The target is a copper amine oxidase-like protein from Paenibacillus taihuensis, possibly a single domain of it.

Target sequence: MRCRFQEVAAAGPNDITYVNKDNRVMVPLTEGLMNKFGIEYVLSDDAVTVKSKGLEYTYRVGFDSVVCDEKLRFMDTVLEQHDGITYIPAQQVAEIIGATVSWDNEIKKLSVRLNG

Starting nanobody, numbered sequentially along the chain: QVQLQESGGGLVQAGGSLRLSCAASGGTSSIKIMAWFRQAPGKAREFAAGILTRDDSTDYEDSVKGRFTISRDNAKNTMYLQMNSLKPEDTAVYYCAAFKAWYENAKLPDRVYDYWGKGTQVTVSS

Structure prediction before any mutation:
């Protein structure tokens, strides 16, 4: 088991991470942040395709569905879009890259640790 | 692009039968789940019956179970809904729907389906 630590601070100058109406931490789907996770993505209309580790995940903004390897699963919240920026649940990012996430609401800090 | 076309709707007396057809064309090999939904006047569109293309396993809404039978003809890319013992409460527009991913059953909510037909009217008179 290999432990890696990557941090995303919600209060940073390029960090607009927030807690949504379903009490889920939402991170921006931006090139800078996703590159830190080794995640490639494509936005097309209301569809989002995310690629990591040879897998492809498909989402729709406003919906709780995710398709990976031609199989449907449901999330416990939806993708959101605000001011032209798409947001994905931090827990989805964690599952995609094999990591554990934690959120400190006092300092608005998201911590990401790769599972080894 | 998948296209769906329903047919077979009409007017029928209570206790009668109808058979609906849904012809699929355009990229049909990608279809993993098909379903019939129905929408009564002034109501939300609701699941009626569904079928998995992998093994033809089926799911039904409780109020139609035992009266409706969903089936497929793979060679014709056509799904059917055999409706027996029809009741006035079955009066609705019936829609065919299709989805391109697998799930553990065929009873999925409206918001999931990618492709929809234009619907066919079924009217059951008392």
């Amino acid at each position: 088991m290999r432990c890696r630590f990557q941090e995303v601070a919600a209060a940073g100058p390029n960090d607009i991470t927030y807690v949504n109406k379903d009490n889920r931490v939402m991170v921006p789907l931006t090139e800078g942040l996703m590159n830190k996770f080794g995640i490639e993505y494509v936005l097309s209309d209301d569809a989002v395709t995310v690629k990591s580790k040879g897998l492809e995940y498909t989402y729709r903004v406003g919906f709780d569905s995710v398709v990976c390897d031609e199989k449907l699963r449901f999330m416990d919240t939806v993708l959101e879009q605000h001011d032209g920026i798409t947001y994905i649940p931090a827990q989805q990012v964690a599952e995609i890259i094999g990591a554990t996430v934690s959120w400190d609401n006092e300092i608005k800090k998201l911590s990401v640790r790769l599972n080894g | 692009q998948v296209q769906l076309q329903e047919s077979g709707g009409g007017l029928v007396q209570a206790g009668g039968s109808l058979r609906l057809s849904c012809a699929a064309s355009g990229g049909t090999s990608s279809i993993k789940i098909m379903a019939w939904f129905r929408q009564a006047p002034g109501k939300a569109r609701e699941f009626a019956a569904g079928i998995l293309t992998r093994d033809d396993s089926t799911d039904y809404e409780d109020s139609v179970k035992g009266r409706f039978t969903i089936s497929r003809d793979n060679a014709k890319n056509t799904m059917y809904l055999q409706m027996n013992s029809l009741k006035p409460e079955d009066t609705a527009v019936y829609y065919c729907a299709a989805f391109k991913a697998w799930y553990e059953n065929a009873k999925l909510p409206d918001r999931v389906y990618d492709y929809w037909g234009k619907g066919t009217q079924v009217t059951v008179s008392s």

Every structure and binding outcome here is computed, not measured.

## Candidate 1

If you make A101F + W102P + Y103W + R111H in this binder, predicted binding goes down sharply. No reliable complex emerges. In the starting design, these CDR3 residues touch target V67, K71, L72 and F74, and R111 forms a salt bridge with target D64. The backbone of W102 hydrogen-bonds to those of target E70 and L72. Proline lacks a backbone NH and could disrupt that pairing, though any of the changes may contribute.

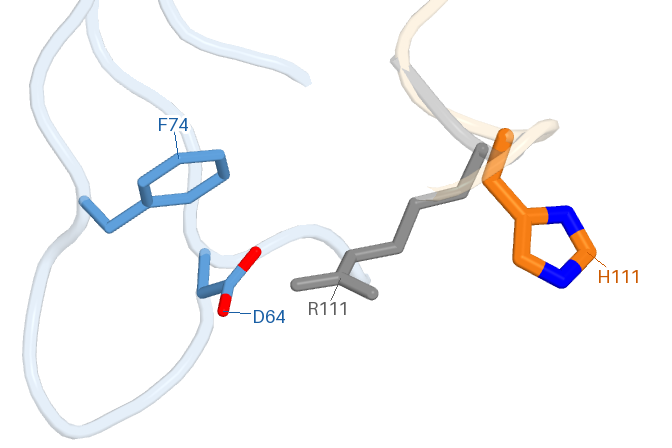
R111H on the earlier pose near target D64 and F74, with the old side chain gray, the new one orange and target residues blue. Each close-up shows one of several predicted models, with close polar atoms joined by dashes; the text follows the consensus of the predictions, so the two can differ.

## Candidate 2

If L52T + W102F + A106G + V112A were made, predicted binding would be badly compromised. The binder finds no dependable placement. Its L52 and A106 have no regular target contacts to lose, but W102 lies against target E70, and V112 against target L72 and F74. Shrinking both may leave too little surface buried.

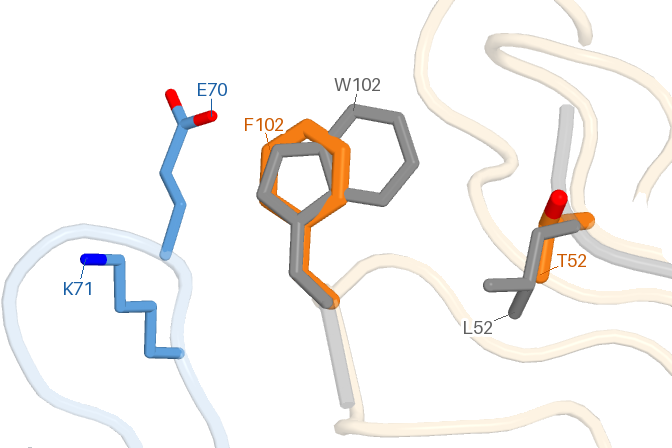
W102F and L52T, with target E70 and K71.

## Candidate 3

What F99L + Y103W does is greatly reduce predicted binding. In the starting binder, F99 touches target L72 and Y103 covers target L72 and F74. The variant has no trustworthy pose. Tryptophan at 103 recurs from candidate 1, and its larger ring may not fit here, but it is not tested alone.

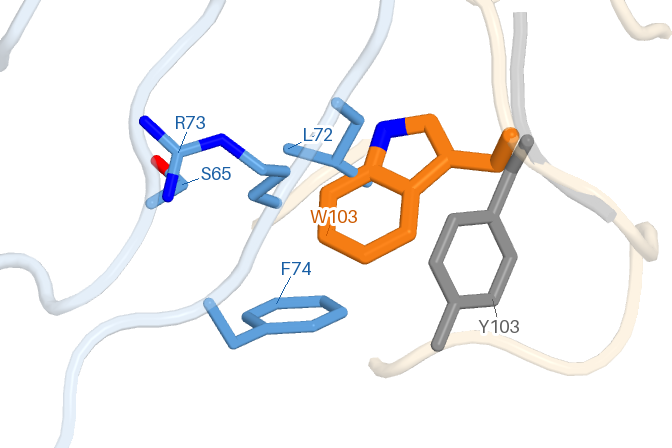
Y103W on the earlier pose, with target S65, L72, R73 and F74.

## Candidate 4

K32R + Y103W + D110S + V112F is predicted to make the binder far inferior to the starting design, with no settled complex. Binder K32, in CDR1, only grazes target E70, and D110 has no lasting contact. The other changes put larger rings against target L72 and F74, so crowding is a plausible cause.

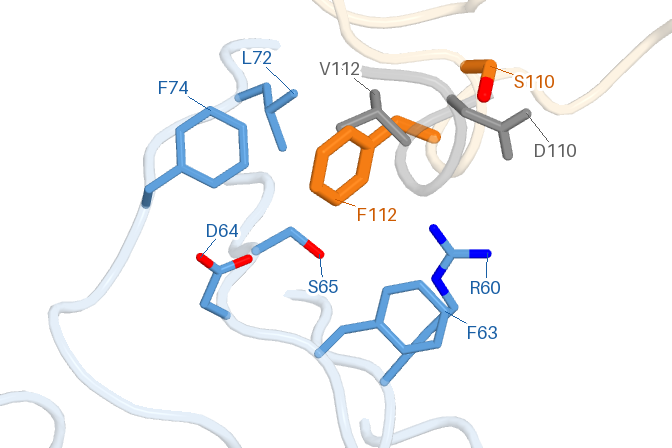
V112F and D110S, with target R60, F63, D64, S65, L72 and F74.

## Candidate 5

Once L108V + P109T is made, the modelled interaction is severely undermined. The starting binder's L108 reaches target L72 and F74, and P109 rests on F74. No convincing pose remains. Valine's shorter reach and the loss of proline's rigidity could each loosen CDR3's hold on this hydrophobic patch.

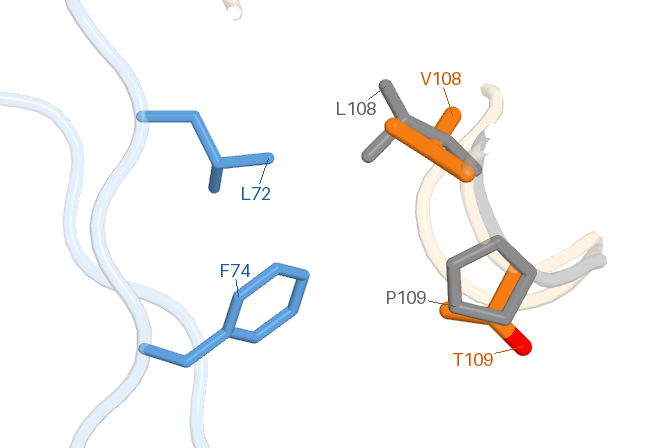
L108V and P109T on the earlier pose, with target L72 and F74.

## Candidate 6

With R111Y + D114N, the predicted affinity rises. Binder Y111 replaces the salt bridge to target D64 with a hydrogen bond, lies against target F63 and makes a backbone hydrogen bond to target R60. Tyrosine plausibly suits this spot by offering both a ring and a polar tip. N114 loses the aspartate's faint contact with R60, while binder F99 gains target V67. Both changes carry forward into the best design so far.

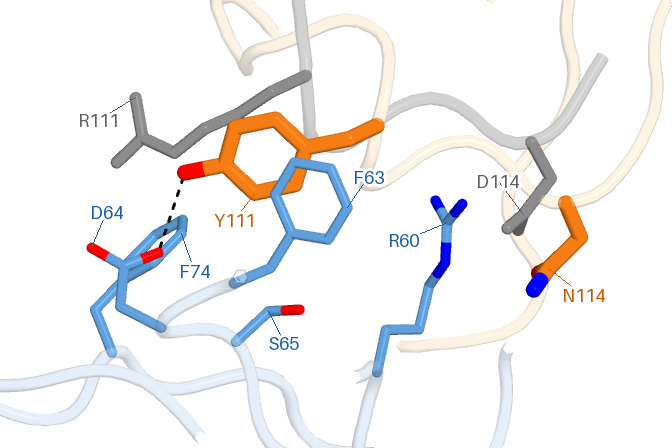
R111Y and D114N, with target R60, F63, D64, S65 and F74.

## Candidate 7

If you make Y103F + Y111H in the best design so far, predicted binding goes down. Binder F103 still covers target L72 and F74. H111 keeps the contacts with target R60 and F63 but loses the hydrogen bond to D64, perhaps because histidine is shorter. That may explain the decline, although removing the hydroxyl at 103 could also matter.

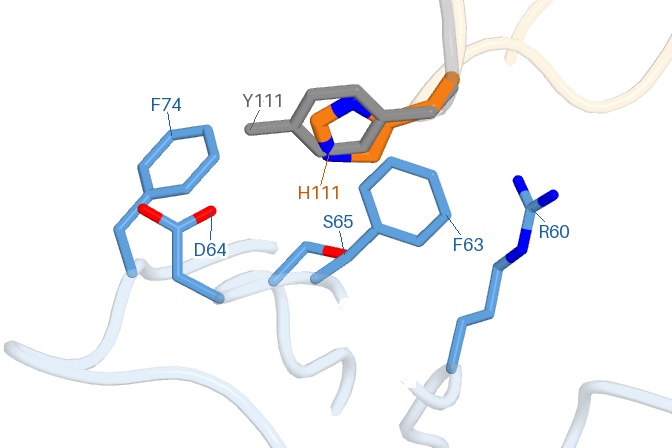
Y111H, with target R60, F63, D64, S65 and F74.

## Candidate 8

If F99R + Y103F + L108I + Y111N were made, predicted binding would be heavily compromised. No credible arrangement forms. Arginine brings a charge to where binder F99 meets target V67 and L72, and asparagine removes the ring lying against target F63. Either could be costly, as could the subtler changes over target L72 and F74.

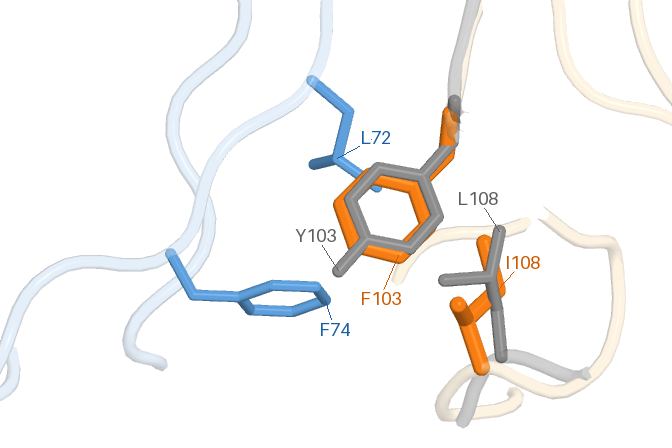
Y103F and L108I on the earlier pose, with target L72 and F74.

## Candidate 9

What L108N + Y111L does is cut predicted binding steeply, leaving the pose uncertain. Binder position 108 turns polar where it faces the hydrophobic target L72 and F74. At 111, leucine has no polar tip to offer target D64. Both look like poor chemical matches.

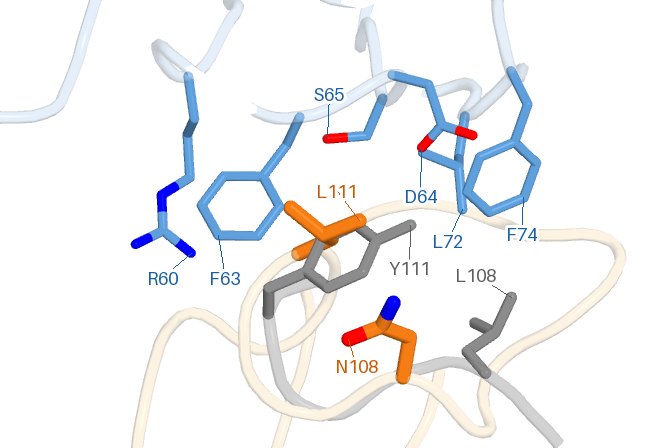
Y111L and L108N on the earlier pose, with target R60, F63, D64, S65, L72 and F74.

## Candidate 10

A101S + P109L is expected to leave the binder far inferior to the best design so far. No firm placement is found. Binder A101 nestles against target V67, E70 and K71, where a hydroxyl may be hard to accommodate. P109 now only brushes target F74, so any cost of replacing it may come from loop shape.

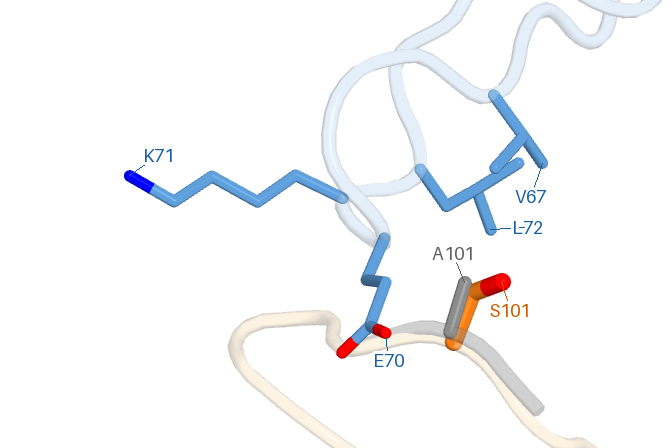
A101S, with target V67, E70, K71 and L72.

## Candidate 11

Once T28I + K32R + A106G + Y111R is made, the predicted interaction is weakened. Binder R32 forms a salt bridge with target E70, and R111 forms one with D64 while retaining R60 and F63. Positions 28 and 106 still have no consistent contact.

Elsewhere, binder F99 loses target V67 and A101 loses E70 and K71, while W102 gains K71 and P109 gains F74. The new salt bridges may not compensate for this shifted packing.

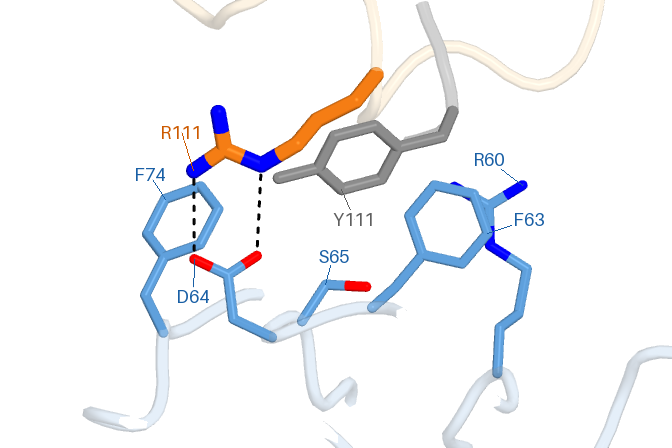
Y111R, with target R60, F63, D64, S65 and F74.

## Candidate 12

With Y103R + Y111G, the computed affinity falls steeply, and no reliable complex is obtained. Arginine places a charge over target L72 and F74, while glycine removes the side chain that meets target F63 and D64. Losing both binder tyrosines probably weakens these neighbouring patches together.

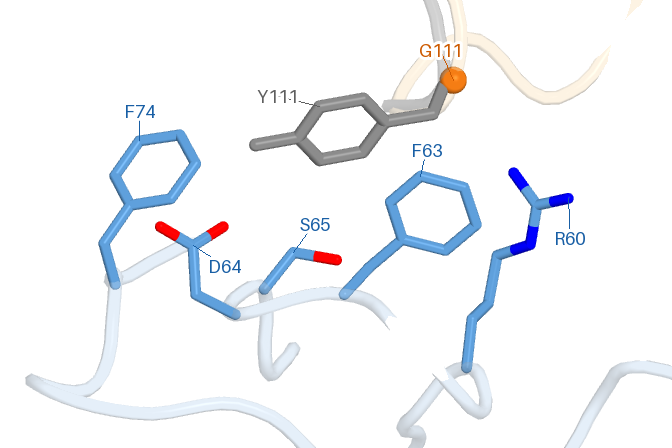
Y111G on the earlier pose, with target R60, F63, D64, S65 and F74.

## Candidate 13

If you make A101K + L108V + Y111K + V112K, predicted binding drops sharply. The binder has no well-defined position. Its small A101 and hydrophobic V112 give way to long, charged side chains beside target V67 and L72/F74, respectively, where burying them is likely costly. Shortening L108 and removing the Y111 ring may add to the loss.

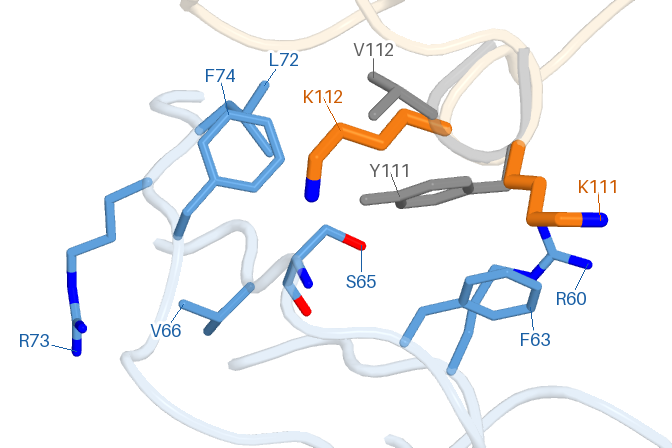
Y111K and V112K on the earlier pose, with target R60, F63, S65, V66, L72, R73 and F74.

## Candidate 14

If F99W + Y111I were made, predicted binding would be seriously compromised. No dependable pose results. Tryptophan may be too bulky for binder F99's place against target V67 and L72. Isoleucine at 111, like leucine earlier, cannot hydrogen-bond to target D64 through its side chain.

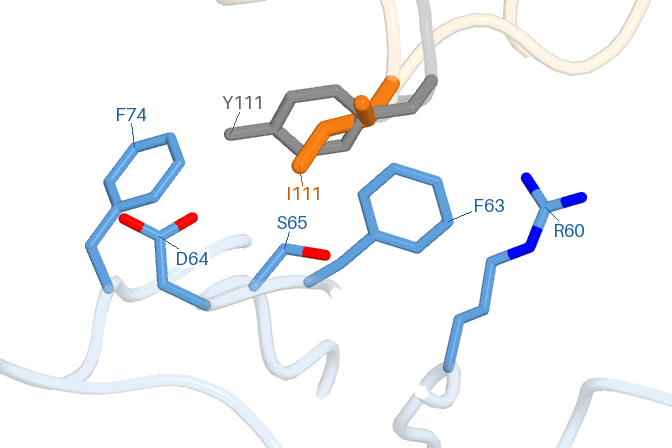
Y111I, with target R60, F63, D64, S65 and F74.

## Candidate 15

What L52I + D56G + F99L + A106S does is boost predicted binding. Binder L99 gives up target V67 and only skims L72, while A101 gains L72 and loses E70. The CDR2 positions 52 and 56, like 106 in CDR3, have no persistent target contact before or after. These contacts do not explain the gain, and no single change can be credited.

All four carry forward. Leucine at 99 is tolerated here, which adds to the suspicion of Y103W in candidate 3.

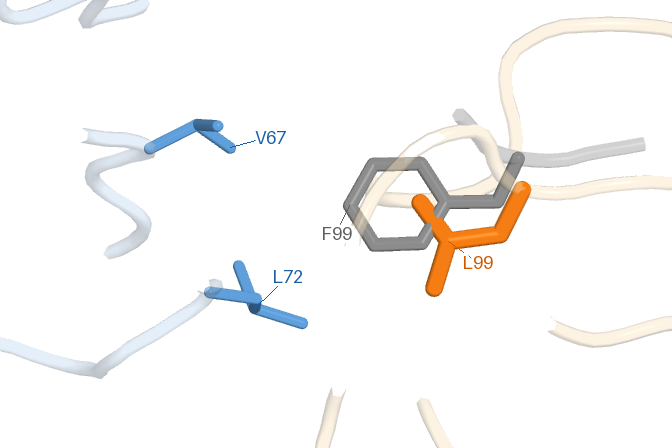
F99L, with target V67 and L72.

## Candidate 16

G56D + Y111R is predicted to make the binder inferior to the best design so far. The restored D56 has no regular contact. Binder R111 keeps target R60 and F63 and forms a salt bridge with D64, and W102 gains packing against target E70. The contacts show no clear cause, but the result agrees with candidates 6 and 11, where the design with tyrosine at 111 also comes out ahead of the one with arginine.

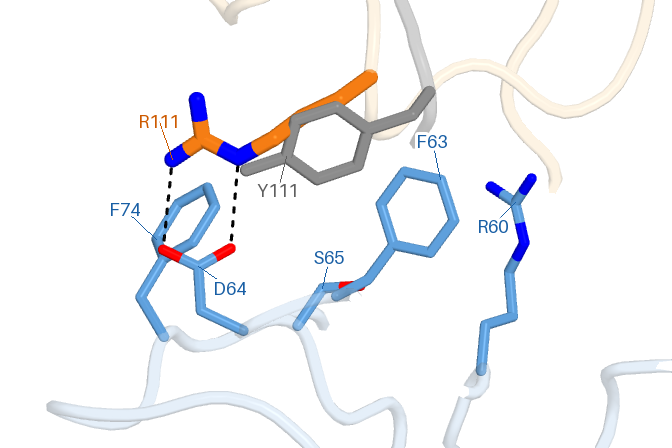
Y111R, with target R60, F63, D64, S65 and F74.

## The resulting design

Candidate 15 is the best overall, carrying L52I + D56G + F99L + A106S + R111Y + D114N. It is predicted to bind far better than the starting design, with moderate confidence in the modelled interface.

Final sequence: QVQLQESGGGLVQAGGSLRLSCAASGGTSSIKIMAWFRQAPGKAREFAAGIITRDGSTDYEDSVKGRFTISRDNAKNTMYLQMNSLKPEDTAVYYCAALKAWYENSKLPDYVYNYWGKGTQVTVSS

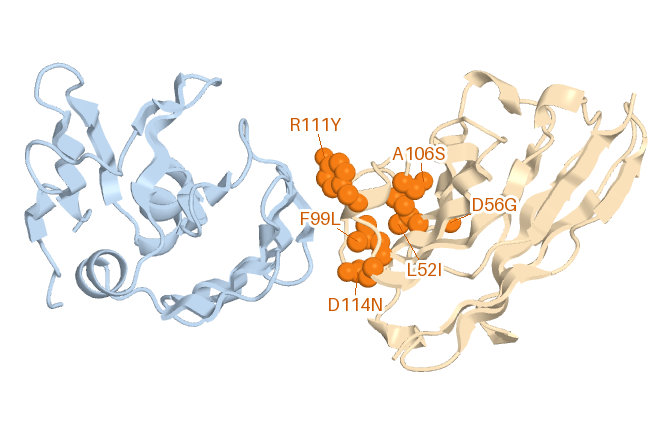
The whole final complex, with the target pale blue, the binder pale orange and side chains that differ from the start as orange spheres.

## What this target wants

The predictions favor a CDR3 that covers the target's strand residues L72 and F74 with an aromatic ring and medium-sized hydrophobic side chains: binder Y103, L108 and V112. Beside these, a small A101 fits against target V67, K71 and L72, and the W102 backbone pairs with target E70 and L72. From CDR1, K32 adds a salt bridge to E70 in the final model.

At binder position 111, they favor tyrosine, which meets target F63, hydrogen-bonds to D64 and makes a backbone hydrogen bond to R60. Position 99 accepts phenylalanine or leucine.

They disfavor charged or polar replacements facing target V67, L72 and F74, larger rings at binder positions 99, 103 and 112, and replacing W102 or P109. Extra salt bridges are no guarantee of better predicted binding. Every candidate combines changes, so these preferences for individual positions remain inferences.